Changing a nanobody against a bacterial HicA family toxin

The target was a bacterial addiction module toxin of the HicA family, possibly a single domain of it: MKARALLARIRTKRQNVRFSDFVALIEALGFTFDRQRGSHRAYRHPCGAVLNIQESGGEAKSYQVVQLLQAVDAYGLTLK

The starting nanobody, numbered sequentially along its chain, was: EVQLQASGGGFVQPGGSLRLSCAASGYTLSIFNVGWFRQAPGKEREFVSAIRGGDSTETYYADSVKGRFTISRDNSKNTVYLQMNSLRAEDTATYYCAPAIRVRGRFSAAGANYWGQGTQVTVSS

Here is the predicted structure of the unmutated complex.
């Protein structure tokens, strides 16, 4: 699913987000991979936002989707 | 709009201690690098301490507070704390917490829209 469509979708449905699509969205919003500790991946944005994400059964966890939306709203992040 | 609310200030004698709390409504604090800043009357707001976001334990301190102040995070309570020990008169200020950004080794608030009302700390004999 393209990043713009996914970003719009997750505002109304946070479940059933493929992890690969979620990572692509995070990167399209300007996050870069910072480090991995075990199954946890940390992503950083130049604005200061930090996301710690973890795959669950091939999907992003709902709370991680909420945290991404919070970062988008708090920092005014846009797709590039 | 994000505003982090600082609390726990008060009046204390020199050498005393206080613990400040930083909380957010509607936001998960771990998505932010969280910084403590302070402003005394007639002075610029200055950096005090910061803790990296996520599950990191990386912490940073201004030289003037290093060894006396300790920043910490309790993700289960969605709260960041500043433990202030060995307080001095020059620590008197309004303390704020805000999302922080590091640019060229310096911490600043990520933007003007992140400030809450702050909490007053007064150190006087």
């Amino acid at each position: 699913m393209k990043a713009r469509a996914l970003l719009a979708r997750i505002r109304t449905k946070r479940q059933n987000v493929r992890f690969s699509d979620f990572v692509a969205l995070i990167e399209a919003l300007g996050f870069t991979f910072d480090r991995q500790r075990g199954s946890h991946r940390a992503y950083r944005h130049p604005c200061g936002a930090v996301l710690n994400i973890q795959e669950s059964g091939g999907e992003a966890k709902s709370y991680q989707v909420v945290q991404l939306l919070q970062a988008v709203d708090a920092y005014g992040l846009t797709l590039k | 709009e994000v505003q982090l609310q600082a609390s726990g200030g008060g009046f204390v004698q020199p050498g005393g201690s206080l613990r400040l709390s930083c909380a957010a409504s509607g936001y998960t604090l771990s998505i932010f690098n969280v910084g403590w800043f302070r402003q005394a009357p007639g002075k610029e707001r200055e950096f005090v301490s910061a803790i990296r976001g996520g599950d990191s334990t990386e912490t940073y301190y201004a030289d003037s507070v290093k060894g006396r102040f300790t920043i910490s995070r309790d993700n289960s309570k969605n709260t960041v704390y500043l433990q202030m020990n060995s307080l001095r008169a020059e620590d008197t200020a309004t303390y704020y917490c805000a999302p922080a950004i590091r640019v060229r080794g310096r911490f600043s608030a990520a933007g003007a829209n992140y400030w809450g009302q702050g909490t007053q700390v007064t150190v006087s004999s």

All structures and binding outcomes here were estimated by computation, and none was measured.

The first mutant carried Gly53His in CDR2 and was predicted to be severely damaging relative to the starting design, which served as the template. Gly53 had only grazed target Val50, and with histidine there the model could not place the nanobody reliably. Glycine has no side chain and allows unusual backbone angles, so the ring may have lacked room or strained the loop.

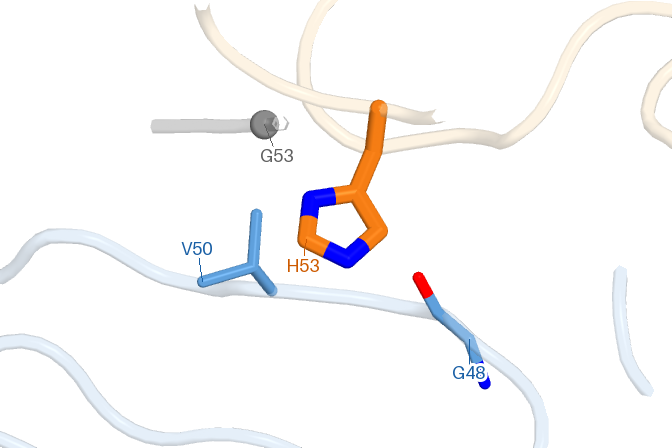
Gly53His is shown near target Gly48 and Val50, with the old side chain in gray, the new one in orange and target residues in blue. The close-ups each come from a single predicted structure, whose polar contacts are dashed; the discussion ignores those that don't recur across predictions.

Combining Phe32Met in CDR1 with Gly53Tyr and Gly54Ala in CDR2 made the nanobody far less likely to bind, by the model. Phe32 had rested against target Ala74 and Tyr75, while both glycines lay at the edge of target Val50. No dependable complex emerged. The mutant gave up an aromatic contact and two flexible residues at once, so the cost could not be assigned to one change.

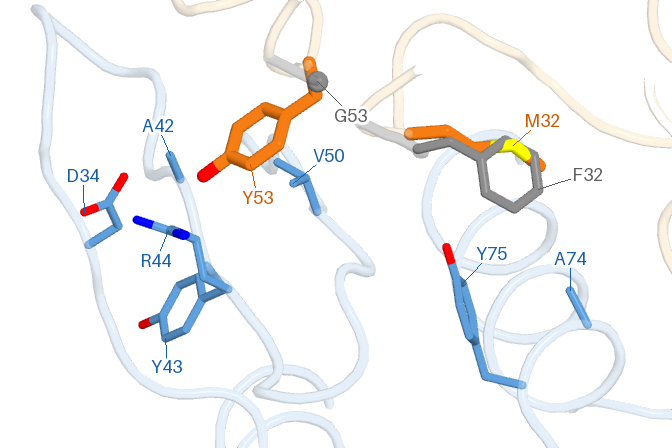
Phe32Met and Gly53Tyr are overlaid on the template's pose, near target Arg44, Val50, Ala74 and Tyr75.

Thr28Leu in CDR1, together with Gly54Val and Ser56Glu in CDR2, was computed to be unfavorable. In the template, Thr28 lay against target Gln67 and made a backbone hydrogen bond to target Gln70, whereas Gly54 and Ser56 only brushed target Val50 and Arg35, respectively. Glutamate might in principle pair with that arginine, but the predicted pose was too uncertain to show it.

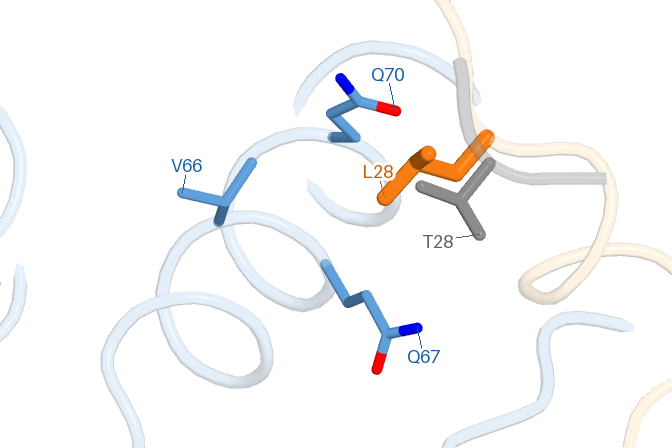
Thr28Leu is shown with target Val66, Gln67 and Gln70.

With Thr28Leu alone, predicted affinity also decreased. The pose was again unresolved, so this change was sufficient for a loss without the two in CDR2. A small, polar threonine may have suited the neighboring target glutamines better than a purely hydrophobic leucine.

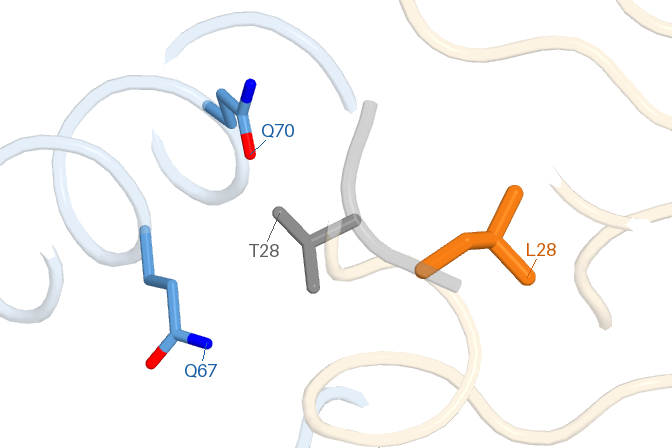
Thr28Leu is shown beside target Gln67 and Gln70.

A mutant with Gly26Ser and Phe32Val in CDR1 and Ser56Gly in CDR2 was predicted to be advantageous, and it became the template. Ser26 kept the backbone hydrogen bond that glycine had made to target Gln70. Val32 still packed against target Tyr75 but no longer reached Ala74, and Gly56 made no lasting contact. Nanobody Tyr27 also gained a hydrogen bond to the backbone of target Gln70. A smaller residue 32 may have let CDR1 settle against the target helix, although the three changes could not be credited separately.

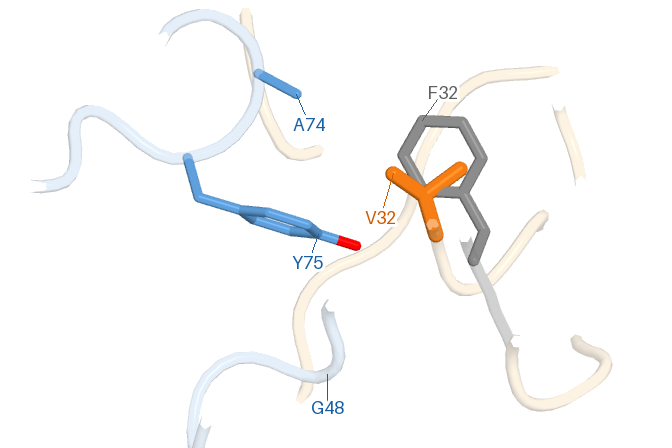
Phe32Val is shown with target Gly48, Ala74 and Tyr75.

Val32Trp and Asn33Thr in CDR1, joined by Arg52Tyr in CDR2, gave a mutant that was far inferior by the score. Val32 had contacted target Tyr75, and Asn33 had lain against target Gly48 while making a backbone hydrogen bond to Tyr75. Arg52 had sat close to target Arg44, another positive charge. Removing that possible repulsion did not yield a credible complex here, perhaps because tryptophan crowded the site or threonine fitted poorly in place of asparagine.

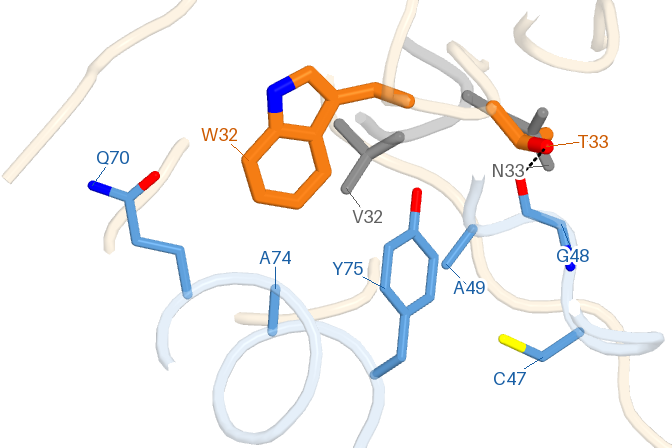
Asn33Thr and Val32Trp are shown near target Cys47, Gly48, Ala74 and Tyr75.

Ile31Val in CDR1 increased predicted affinity and was carried into the template. Ile31 had formed a backbone-to-backbone hydrogen bond with Val50 on a target strand and packed against Gln67, Gln70 and Ala71 on a target helix. Valine, shorter by one carbon, kept all of these except the Gln70 contact. The hydrogen bonds from nanobody Ser26 and Tyr27 to target Gln70 also disappeared, so added contacts did not explain the gain. Valine may simply have fitted more comfortably between strand and helix, while keeping the branched shape that favors an extended backbone.

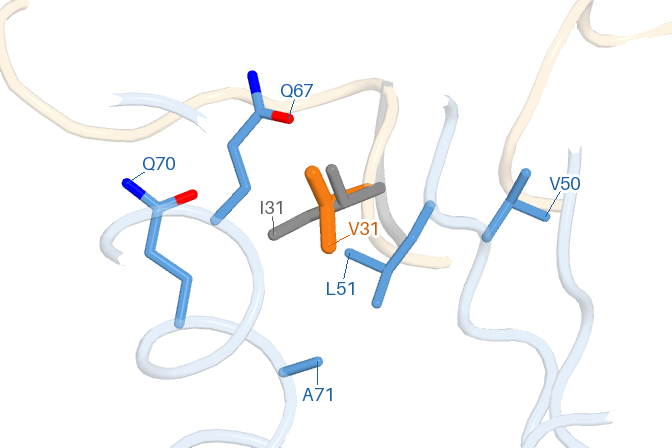
Ile31Val is shown among target Val50, Leu51, Gln67, Gln70 and Ala71.

The next mutant, Ala100Leu in CDR3, was computed to be strongly unfavorable. Ala100 had made a backbone hydrogen bond to target Tyr75, and the leucine version had no trustworthy pose. Because that bond did not need a side chain, the larger residue may have acted indirectly, by disturbing the nanobody's own loop packing.

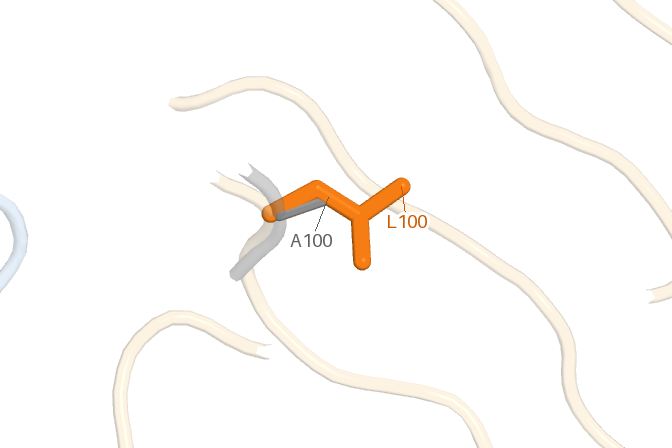
Ala100Leu is shown, with no target residue close enough to be drawn.

Three CDR1 changes, Tyr27Leu, Thr28Tyr and Val32Leu, left the nanobody less likely to bind, by the model. Leu27 still packed against target Gln70, and Leu32 against target Tyr75. Tyr28 kept threonine's contacts with target Gln67 and Gln70 and also reached Val66, so a large residue could be accommodated there. Nanobody Ser26 regained its bond to target Gln70, Val31 touched target Leu51, and Arg52 hydrogen bonded to the backbone of target His45. However, Asn33 lost its hydrogen bond to the backbone of target Cys47. That loss may have mattered, but the contacts did not clearly account for the outcome.

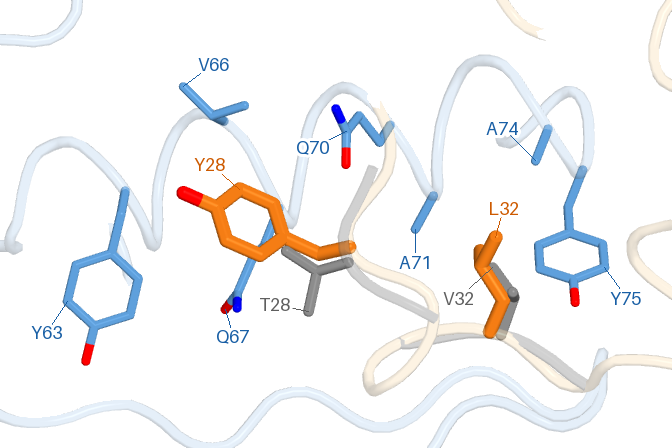
Thr28Tyr and Val32Leu are shown with target Val66, Gln67, Gln70 and Tyr75.

Predicted affinity fell sharply when Val31Trp in CDR1 was combined with Ile101Met and Tyr114Leu in CDR3. In the template, Ile101 packed against target Tyr75, and Tyr114 both lay against target Ala74 and hydrogen bonded to its backbone. The mutant could not be positioned with confidence. Leucine lacks tyrosine's hydroxyl, and tryptophan was probably too bulky for the space Val31 occupied, but neither effect was isolated.

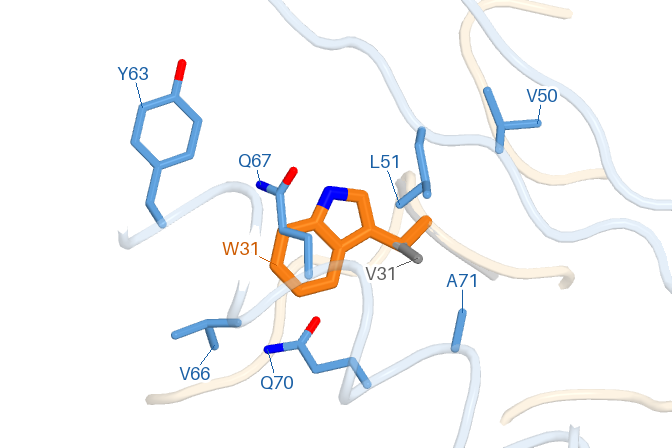
Val31Trp is overlaid on the template's pose, among target Val50, Leu51, Gln67 and Ala71.

Ser26Arg and Tyr27Pro in CDR1, with Arg52Ser in CDR2, were predicted to be highly damaging. Ser26 had by now only skimmed target Gln70, while Tyr27 packed against it. No reliable arrangement was found, even without the positive charge near target Arg44. Proline removed an aromatic surface and restricted the backbone, which could have reshaped CDR1.

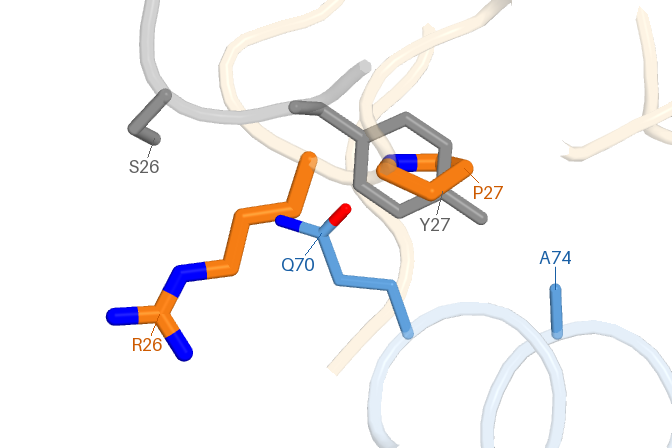
Tyr27Pro and Ser26Arg are shown near target Gln70 and Ala74.

The mutant bearing Tyr27Phe, Asn33His and Gly53Lys was much inferior by the score. Its pose was uncertain. Phenylalanine preserved the ring that had met target Gln70, so the other changes were the likelier causes. Asn33 had linked target Cys47, Gly48 and Tyr75, and histidine may not have reproduced its hydrogen-bonding geometry. Lysine added length and positive charge where Gly53 had lightly touched target Arg44, Gly48 and Val50.

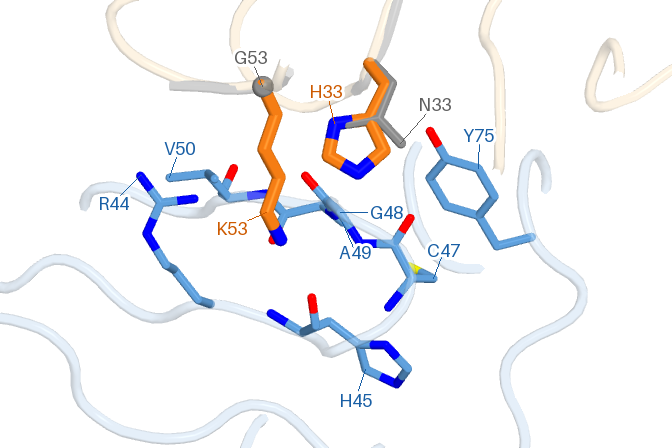
Asn33His and Gly53Lys are overlaid on the template's pose, near target Arg44, Cys47, Gly48, Val50 and Tyr75.

Val31Lys, Asn33Tyr and Ile101Asp together were computed to be very unfavorable. The model gave no convincing complex. Charges replaced two hydrophobic residues, Val31 against the target helix and Ile101 against target Tyr75, and burying a charge without a partner is generally costly. Tyrosine also replaced the compact amide of Asn33, so any of the three could have contributed.

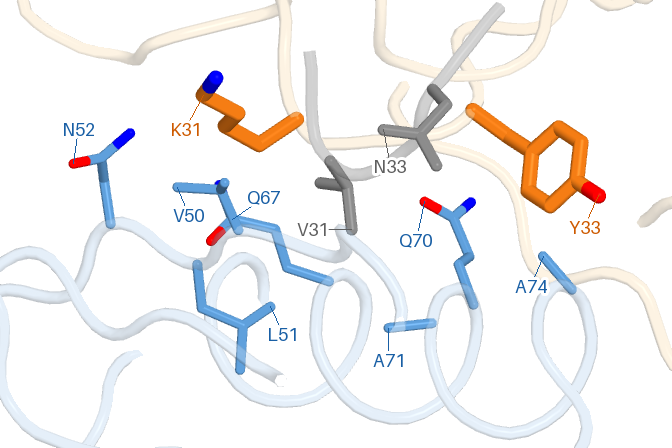
Val31Lys and Asn33Tyr are shown near target Val50, Gln67, Ala71 and Ala74.

Gly53Pro on its own caused a large decrease in predicted affinity. This mutant did retain a pose, in which Pro53 packed against target Val50 and nanobody Tyr114 gained a hydrogen bond to the backbone of target Asp73. Those contacts did not explain the decline. As with histidine, the position seemed to need glycine's small size or its backbone freedom.

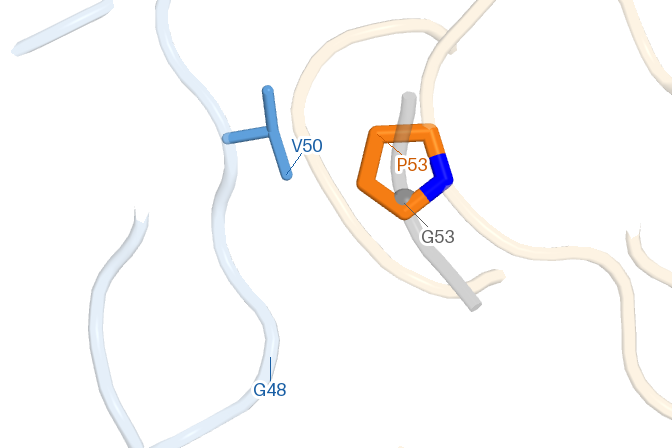
Gly53Pro is shown beside target Gly48 and Val50.

Ile101Leu in CDR3 was predicted to be tolerated, with essentially no change, and the template kept isoleucine. Leucine packed against target Tyr75 just as isoleucine had. The two are equal in size and similarly hydrophobic, suggesting that the exact branching mattered little at this contact.

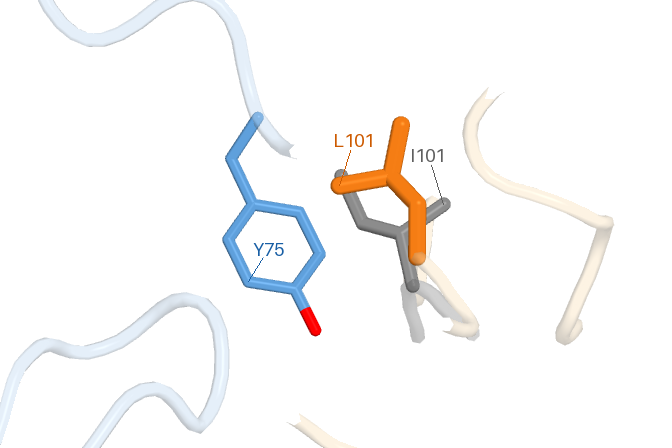
Ile101Leu is shown with target Tyr75.

With Tyr27His, Val31Trp and Arg52Gln, the nanobody was far less likely to bind, by the model. The template's contacts from Tyr27 to target Gln70 and from Val31 to the target strand and helix gave way to an ill-defined pose. Tryptophan at 31 was again a plausible cause, and it could have masked any benefit of neutral glutamine near target Arg44.

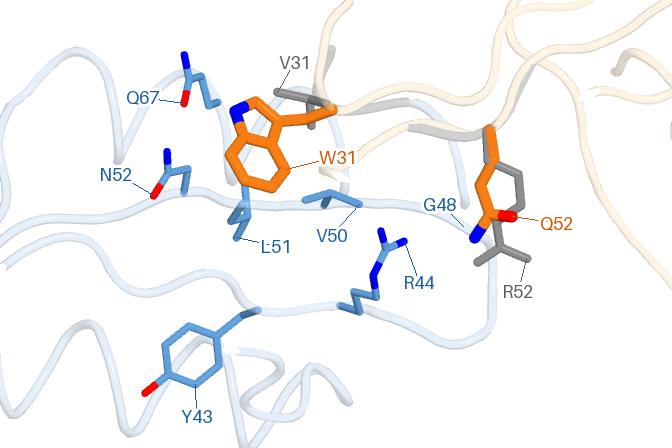
Val31Trp and Arg52Gln are overlaid on the template's pose, near target Arg44, Val50, Leu51 and Gln67.

The combination of Val31Trp, Gly53Glu and Ile101Ser was predicted to be severely damaging. No placement was dependable enough to show whether glutamate could reach target Arg44. The mutant added bulk at two positions near target Val50 and removed most of the hydrophobic surface that Ile101 had offered target Tyr75.

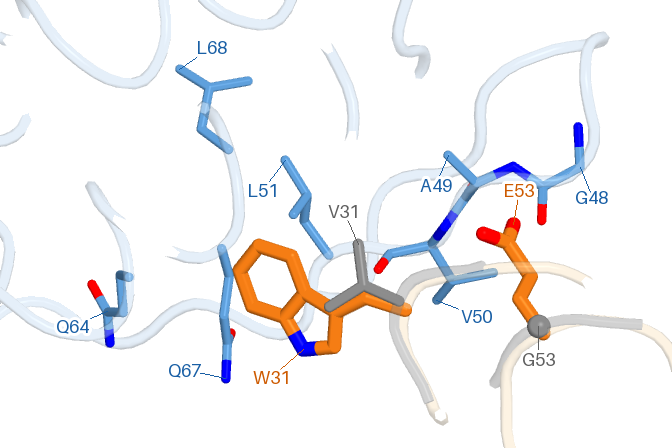
Val31Trp and Gly53Glu are overlaid on the template's pose, near target Gly48, Val50, Leu51 and Gln67.

Gly53Tyr alone was far inferior to the template by the score. Glycine's light contacts with target Arg44, Gly48 and Val50 were replaced by an unresolved pose. Histidine, proline and tyrosine had thus each been costly as single changes, suggesting that a residue making little contact could still be essential to the fit.

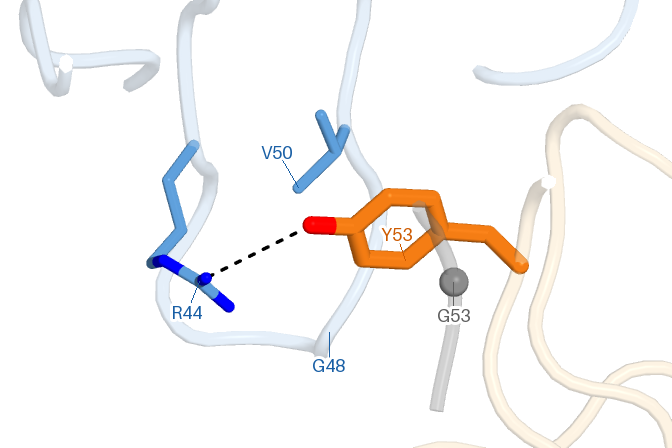
Gly53Tyr is shown near target Arg44, Gly48 and Val50.

The best design overall carried Gly26Ser, Ile31Val, Phe32Val and Ser56Gly. It was computed to be far more favorable than the start, although confidence in its interface was only moderate.

Its sequence was: EVQLQASGGGFVQPGGSLRLSCAASSYTLSVVNVGWFRQAPGKEREFVSAIRGGDGTETYYADSVKGRFTISRDNSKNTVYLQMNSLRAEDTATYYCAPAIRVRGRFSAAGANYWGQGTQVTVSS

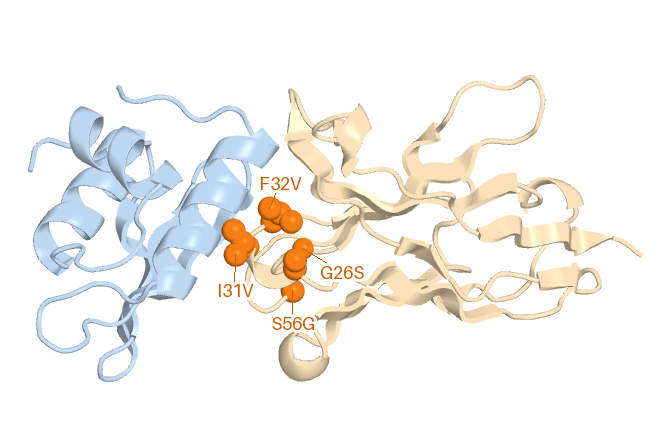
The whole final complex is shown with the target in pale blue, the nanobody in pale orange and the side chains that differ from the start as orange spheres.

Against this target, the predictions favored a compact CDR1 spanning the surface from Cys47 to Val50 and the helix from Gln67 to Tyr75. Nanobody position 31 did best with valine, bonded through its backbone to target Val50 and packed against Gln67 and Ala71. Around it, the preferred design had aromatic Tyr27 at target Gln70, small polar Thr28 at Gln67 and Gln70, and Asn33 hydrogen bonded to Cys47 and Tyr75. Target Tyr75 was met by hydrophobic residues, namely Val32, Ala110 and isoleucine or leucine at 101, and by the backbone of a small Ala100. Nanobody Tyr114 supplied a hydrogen bond to target Ala74.

The predictions argued most directly against replacing nanobody Gly53, enlarging Ala100 or putting leucine at 28. Bulky or charged residues at 31, polar residues at 101 and replacements of Asn33 or Arg52 also fared badly, though only in combinations, which left their individual effects uncertain. Overall, the model favored small, well-fitting side chains over larger ones or extra contacts.